Scientist: How does the starting nanobody sit on its target, a MarR family transcriptional regulator from Bacillota?

Target: MGDDSAKLVIALSRSYNVLFTLIEKNVRNYGLTVSEFGVLEALLHKGELPVQKLCEKVLVTSGSMTYIVNKLEEKGYVKRYKCEKDARIWLVRLTGPGHEFISKIYPQHEDFLRTILSEIDAAEKADLIESLFRMKDILERKP

Starting nanobody: QVQLQESGGGLVQPGGSLRLSCAASGTDSFSDVVGWYRQAPGKERELVASIYLDSFPEYAESVEGRFTISRDNVKNTLYLQMNSLKPEDTAMYYCRDRETRSWGQGTQVTVSS

Predicted starting complex, target first:
């Protein structure tokens, strides 16, 4: 077979777009954007986090993260404050209502993902996961 | 790169229990997608259980209902609780950080009378 690099890029990007269109519709049922959901998910599992760490987890810029956190604060789900040990670092944590909210909807999101991916069998999912992480590892080494 | 070390293997009678642990060390903690694999003599390594963060556990059909994967983010440790062990569970058990594709050295589990 020849070099399918361009076809690989298209296959990945178009699959991602369709998948995340479905995910976006699902999380909008909870009144959230995908990025807002990602922030709440990260805080649920990791506890409070520096803003920089959240940017890495949700794959957004710090400017975009400021907007996302502002929206979540308006909804009463998170609080932002300065780190006691280093006031240059902003931390974000779930509020009580935020924790309760994300804890309630997270199992529903889990069921949604199982449903939309259910026609891809376990062996094929395992192969895809392995291949995608290998590709990530290879690309991270590029300058 | 994360360095992984399994422990908790051993010899156990059928019906018994073991709890495997995997400690991550070095400069980084476990990534978000991690799991346990096993390799019986003469067989290929197979995925036994996997977890995303501390959610979405997935199990091989042969261990469903008997094994429980869990994770302690504070201790940076992955666990596999193995109950109702059978002779066919005999294998070398490996933990894996699936994102970095790192393997541990393995811990032997032997189930025999």
């Amino acid at each position: 077979m020849g070099d399918d690099s361009a076809k690989l890029v298209i296959a990945l990007s178009r699959s991602y777009n369709v998948l995340f269109t479905l995910i976006e519709k699902n999380v909008r049922n909870y009144g959230l954007t995908v990025s807002e959901f990602g922030v709440l998910e990260a805080l649920l599992h990791k506890g409070e986090l520096p803003v920089q760490k959240l940017c890495e987890k949700v794959l957004v810029t710090s400017g975009s993260m400021t907007y996302i956190v502002n929206k979540l604060e308006e909804k009463g789900y998170v609080k932002r404050y300065k780190c006691e040990k280093d006031a240059r670092i902003w931390l974000v944590r779930l509020t009580g209502p935020g924790h309760e909210f994300i804890s309630k909807i997270y199992p529903q999101h889990e069921d949604f993902l199982r449903t939309i991916l259910s026609e891809i069998d376990a062996a094929e999912k395992a192969d895809l996961i392995e291949s995608l992480f290998r590709m990530k590892d290879i690309l991270e080494r590029k300058p | 790169q994360v360095q992984l070390q399994e422990s908790g293997g051993g010899l156990v009678q059928p019906g018994g229990s073991l709890r495997l642990s995997c400690a991550a060390s070095g400069t980084d903690s476990f990534s978000d997608v991690v799991g346990w694999y096993r390799q019986a003599p003469g067989k290929e390594r197979e995925l036994v259980a996997s977890i995303y963060l501390d959610s979405f556990p997935e199990y091989a059909e042969s261990v469903e209902g008997r094994f429980t994967i869990s994770r302690d983010n504070v201790k940076n440790t992955l666990y596999l609780q193995m109950n109702s062990l059978k002779p066919e569970d005999t294998a070398m058990y490996y933990c894996r950080d699936r994102e970095t594709r790192s393997w541990g050295q393995g811990t032997q589990v032997t189930v025999s009378s």

Colleague: All structures and binding outcomes here are predictions, not laboratory measurements. Numbering is sequential along each chain, without an antibody scheme. The binder's CDR2 loop lies against target H45, Y106 and E110, while CDR3 meets the helix bearing E130, F133 and D137. CDR1 reaches target K46 and K57.

Scientist: What about the binder substitutions S55N and E99L? S55 rests on target Y106, and E99 on target F133.

Colleague: That mutant is predicted to bind far worse. It has no reliable pose, so contacts cannot tell us which substitution is responsible.

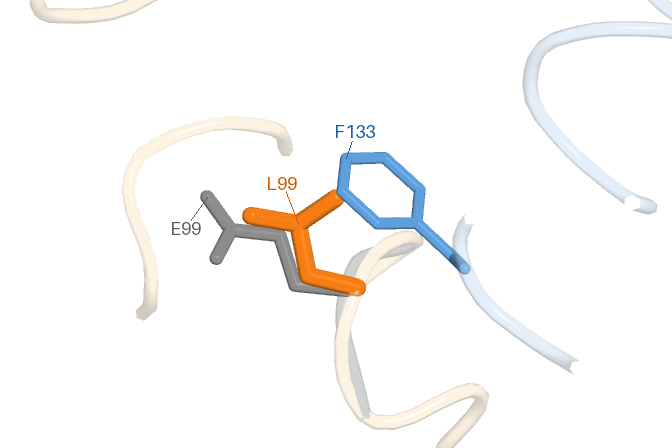
E99L overlaid on the earlier pose near target F133, with the old side chain gray, the new one orange and target residues blue. Dashes in these pictures mark polar contacts in a single prediction; some don't hold up in repeat predictions, and the text doesn't count them.

Scientist: And Y52P, L53A and R98S? Y52 grazes target E41 and Y106, L53 lies against H45, and R98 brushes A126, I129 and F133.

Colleague: A predicted loss. S98 hydrogen-bonds to target E130 and touches F133, but P52 and A53 lack steady contacts. The pose shifts, adding framework contacts while binder D54 loses its hydrogen bond to target H45. Weakened CDR2 packing may outweigh the additions.

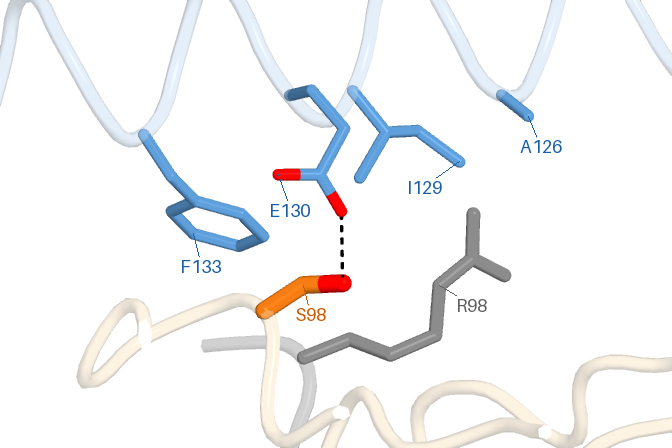
R98S with target A126, I129, E130 and F133.

Scientist: D32 forms salt bridges with target K46 and K57, while P57 has no consistent partner. What do D32S and P57W do?

Colleague: They are expected to hurt greatly, leaving no dependable pose. Losing the charge pairing is a plausible cause, though the bulky tryptophan could also disturb CDR2.

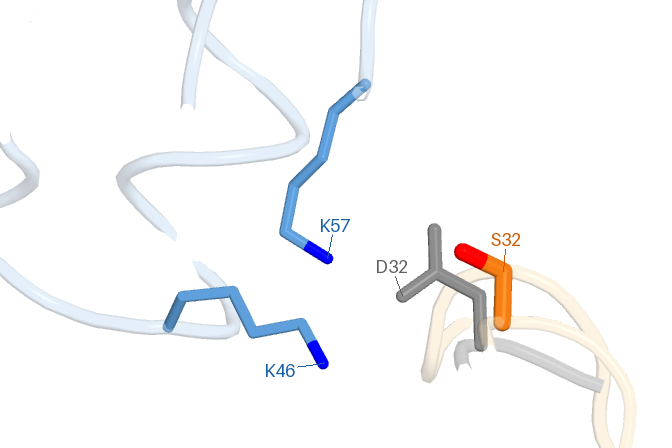
D32S with target K46 and K57.

Scientist: Consider F56H, R98I and R101W. F56 sits against target Y106, E110 and L113, and R98 has only its glancing contacts. R101 pairs with target E130 and D137 while lying against the like-charged R134.

Colleague: This is a poorer predicted binder. H56 hydrogen-bonds to target E110 but gives up Y106 and L113, I98 meets F133, and W101 covers E130, F133, R134 and D137. The new packing probably cannot repay the lost salt bridges and CDR2 contacts.

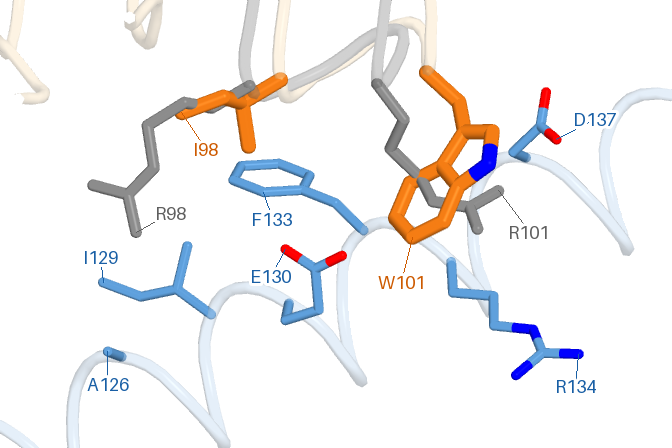
R101W and R98I with target A126, I129, E130, F133, R134 and D137.

Scientist: What about D54S? D54 leans on target H45 and hydrogen-bonds to it.

Colleague: It is predicted to bind better and becomes the best design so far. S54 only skims H45, so its contacts don't explain the gain. Removing a negative charge from a loop facing target E41 and E110 might help.

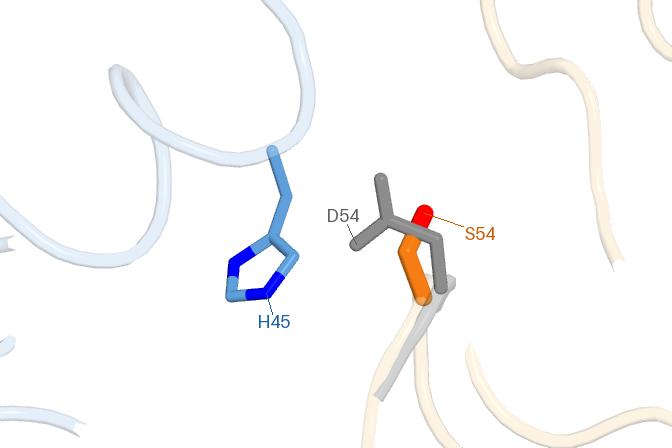
D54S with target H45.

Scientist: On that background, L53 touches target E41 and H45, and E58 has no steady partner. How do L53I and E58D fare?

Colleague: They are expected to hurt. I53 retains only H45, and D58 stays unengaged. Binder E99 gains a salt bridge to target K136, but Y52 loses its packing against E41 and F56 its backbone hydrogen bond to E110, suggesting a less well seated CDR2.

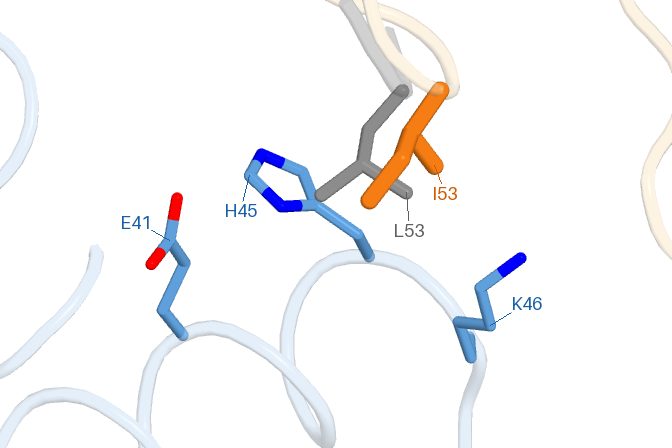
L53I with target E41, H45 and K46.

Scientist: And Y52L, S54G and R96T? Y52 now packs against and hydrogen-bonds to target E41, S54 skims H45, and R96 forms a salt bridge with E130.

Colleague: Predicted binding is worse. L52 and T96 hold no lasting contacts, while G54 still skims H45. Losing the polar partners of those target glutamates is a likely cost, though no substitution is isolated.

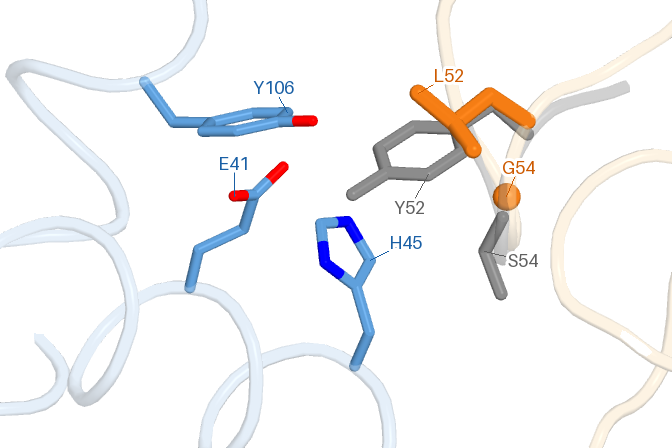
Y52L and S54G with target E41, H45 and Y106.

Scientist: What if S54H alters that light touch on target H45, and R101W replaces the arginine bridging target E130 and D137?

Colleague: A large predicted loss, with no trustworthy pose. Both mutants containing R101W fare poorly, hinting that the arginine matters, but both carry other substitutions.

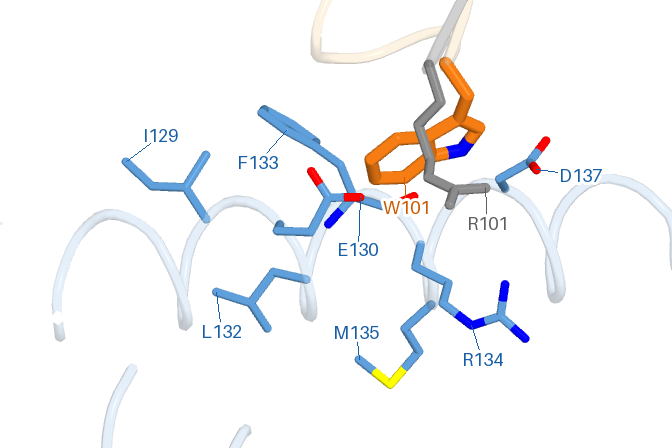
R101W overlaid on the earlier pose, with target I129, E130, L132, F133, R134, M135 and D137.

Scientist: How about E58D alone, given that E58 makes no steady target contact?

Colleague: It is a far poorer predicted binder, and its placement becomes uncertain. The contacts offer no explanation for such a response to a shorter acid.

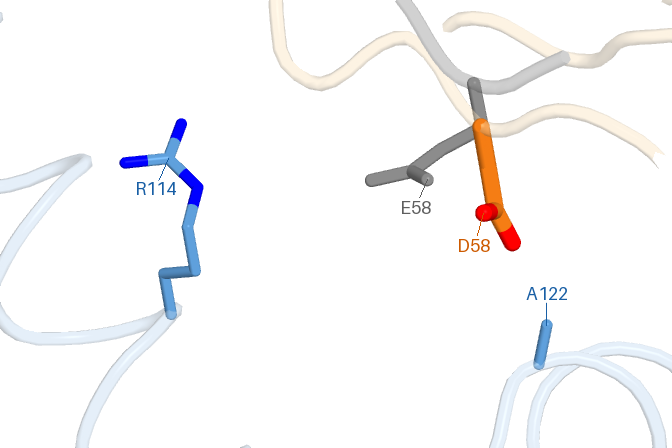
E58D with target R114 and A122.

Scientist: Take L53I with R98F. L53 lies against target E41 and H45, and R98 brushes A126, I129 and F133.

Colleague: A predicted gain, so both join D54S in the best design so far. F98 nestles against target I129, E130 and F133, and I53 keeps H45. In the framework, Y37 hydrogen-bonds to target E130 and L47 meets A122 and A126, although N73 loses its hydrogen bond to the H45 backbone. Binder Y52 also stops packing against E41. An aromatic ring plausibly suits the hydrophobic I129 and F133 patch, but the credit belongs to the pair.

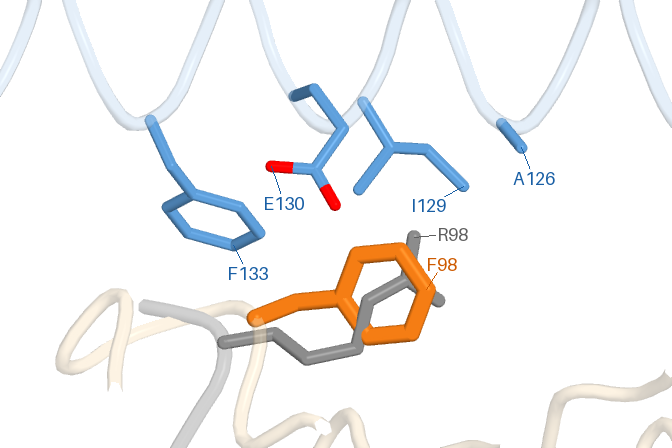
R98F with target A126, I129, E130 and F133.

Scientist: E99 still rests on target F133. What does E99R do?

Colleague: It is expected to hurt badly, and no convincing pose emerges. A positive charge may be unwelcome near binder R101 and the target's R134 and K136.

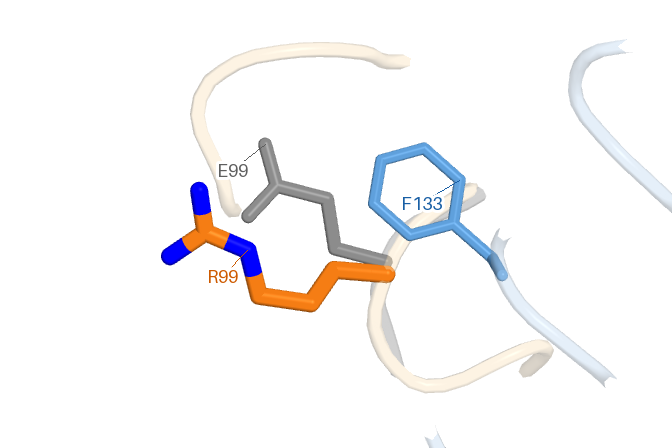
E99R overlaid on the earlier pose, with target F133.

Scientist: And Y52D with R101T? Y52 now touches target H45, while R101 lies along R134 and pairs with D137.

Colleague: This mutant is predicted to bind much worse and cannot be placed reliably. It removes an aromatic contact and a salt bridge while adding an acid near target E41, any of which could contribute.

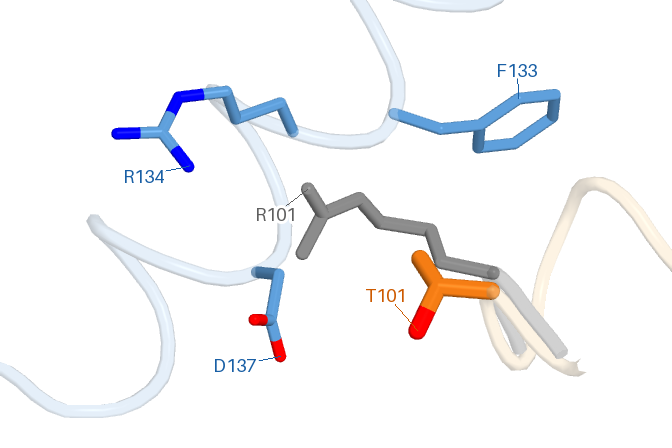
R101T overlaid on the earlier pose, with target F133, R134 and D137.

Scientist: What about F30L, S55N and E58D? F30 has no stable contact, S55 grazes target H45, Y106 and E110, and E58 now touches A122 and forms a salt bridge with K125.

Colleague: Together they make a better predicted binder, and all are carried forward. L30 and N55 have no steady partners, and D58 keeps the glutamate's contacts. Binder S54 now meets target Y106 and hydrogen-bonds to E110, while F56 trades Y106, L113 and its backbone bond to E110 for R114. That resettling of CDR2 may explain the gain. S55N and E58D appear in earlier losses, so their effects seem to depend on the surrounding sequence.

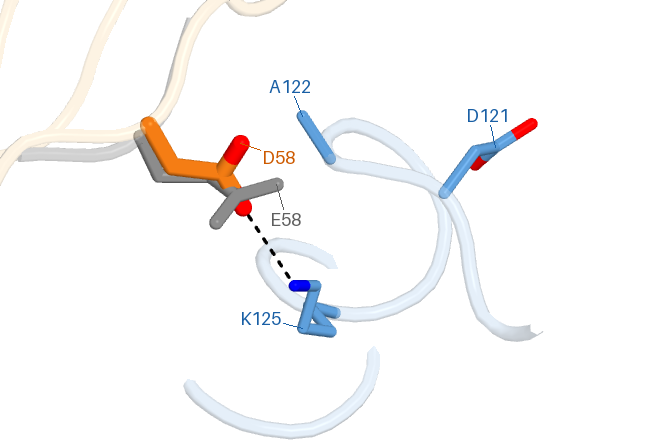
E58D with target D121, A122 and K125.

Scientist: P57 holds no lasting target contact. How does P57G fare?

Colleague: Predicted binding is about the same, so proline stays. Glycine is equally unengaged, suggesting that the proline ring is dispensable here.

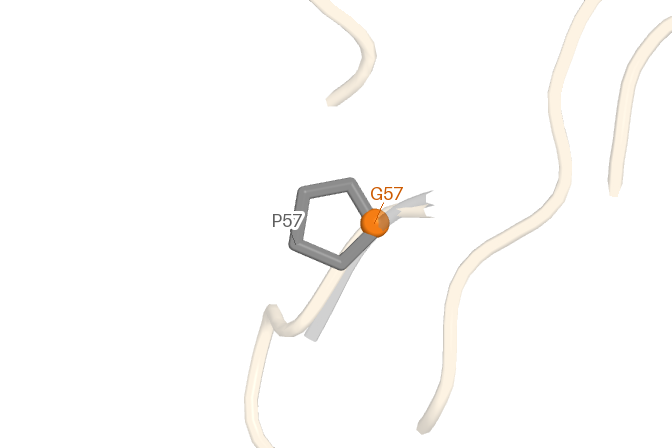
P57G, with no target residue close enough to draw.

Scientist: And E99I, replacing the glutamate against target F133?

Colleague: No real change is predicted, and E99 stays. I99 also rests on F133, but binder F98 loses its contact there, so the effects may cancel.

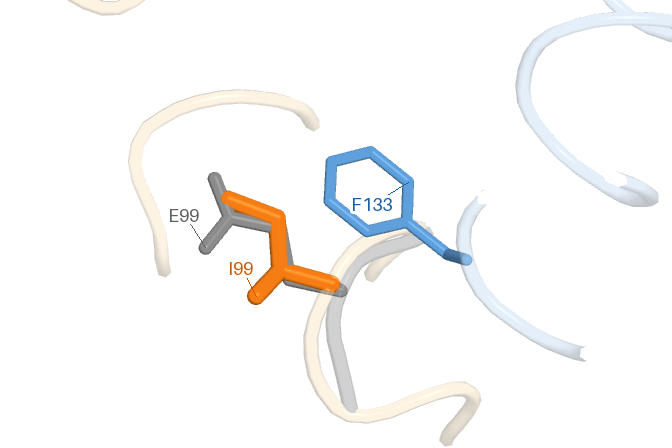
E99I with target F133.

Scientist: Which design is best overall?

Colleague: The one carrying F30L, L53I, D54S, S55N, E58D and R98F. It is predicted to bind far better than the start, with a confidently modelled interface.

Its sequence: QVQLQESGGGLVQPGGSLRLSCAASGTDSLSDVVGWYRQAPGKERELVASIYISNFPDYAESVEGRFTISRDNVKNTLYLQMNSLKPEDTAMYYCRDFETRSWGQGTQVTVSS

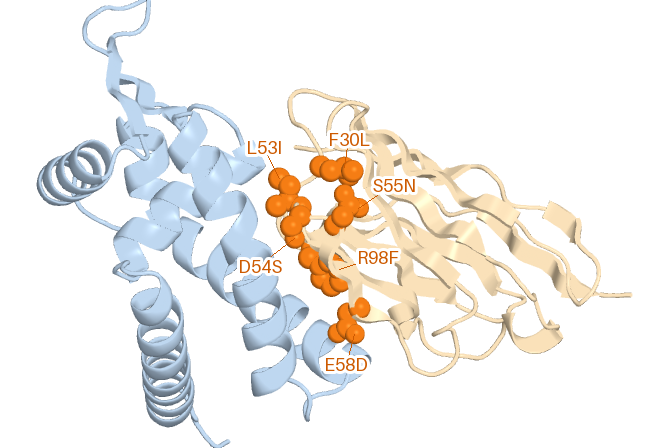
The whole final complex, with the target pale blue, the binder pale orange and side chains that differ from the start as orange spheres.

Scientist: So what does this target want from a binder?

Colleague: The predictions favor hydrophobic packing bordered by complementary charges. In CDR3, that means aromatic F98 against target I129 and F133, with R96 and R101 pairing with target E130 and D137. Binder acids D32 and D58 meet target K46 and K125. Framework Y37 hydrogen-bonds to target E130, and L47 covers A122 and A126.

In CDR2, they favor Y52 hydrogen-bonding to target E41, aliphatic I53 against H45 and K46, a small neutral S54 bonding to E110, and aromatic F56 against E110 and R114. Of the retained substitutions, only D54S shows a predicted gain in isolation.

They argue against arginine at binder position 99 and, from combined substitutions only, against removing Y52 or the charges at 32, 96 and 101. Shortening the acid at 58 calls for care, since it accompanies a predicted gain only once that position already engages target K125.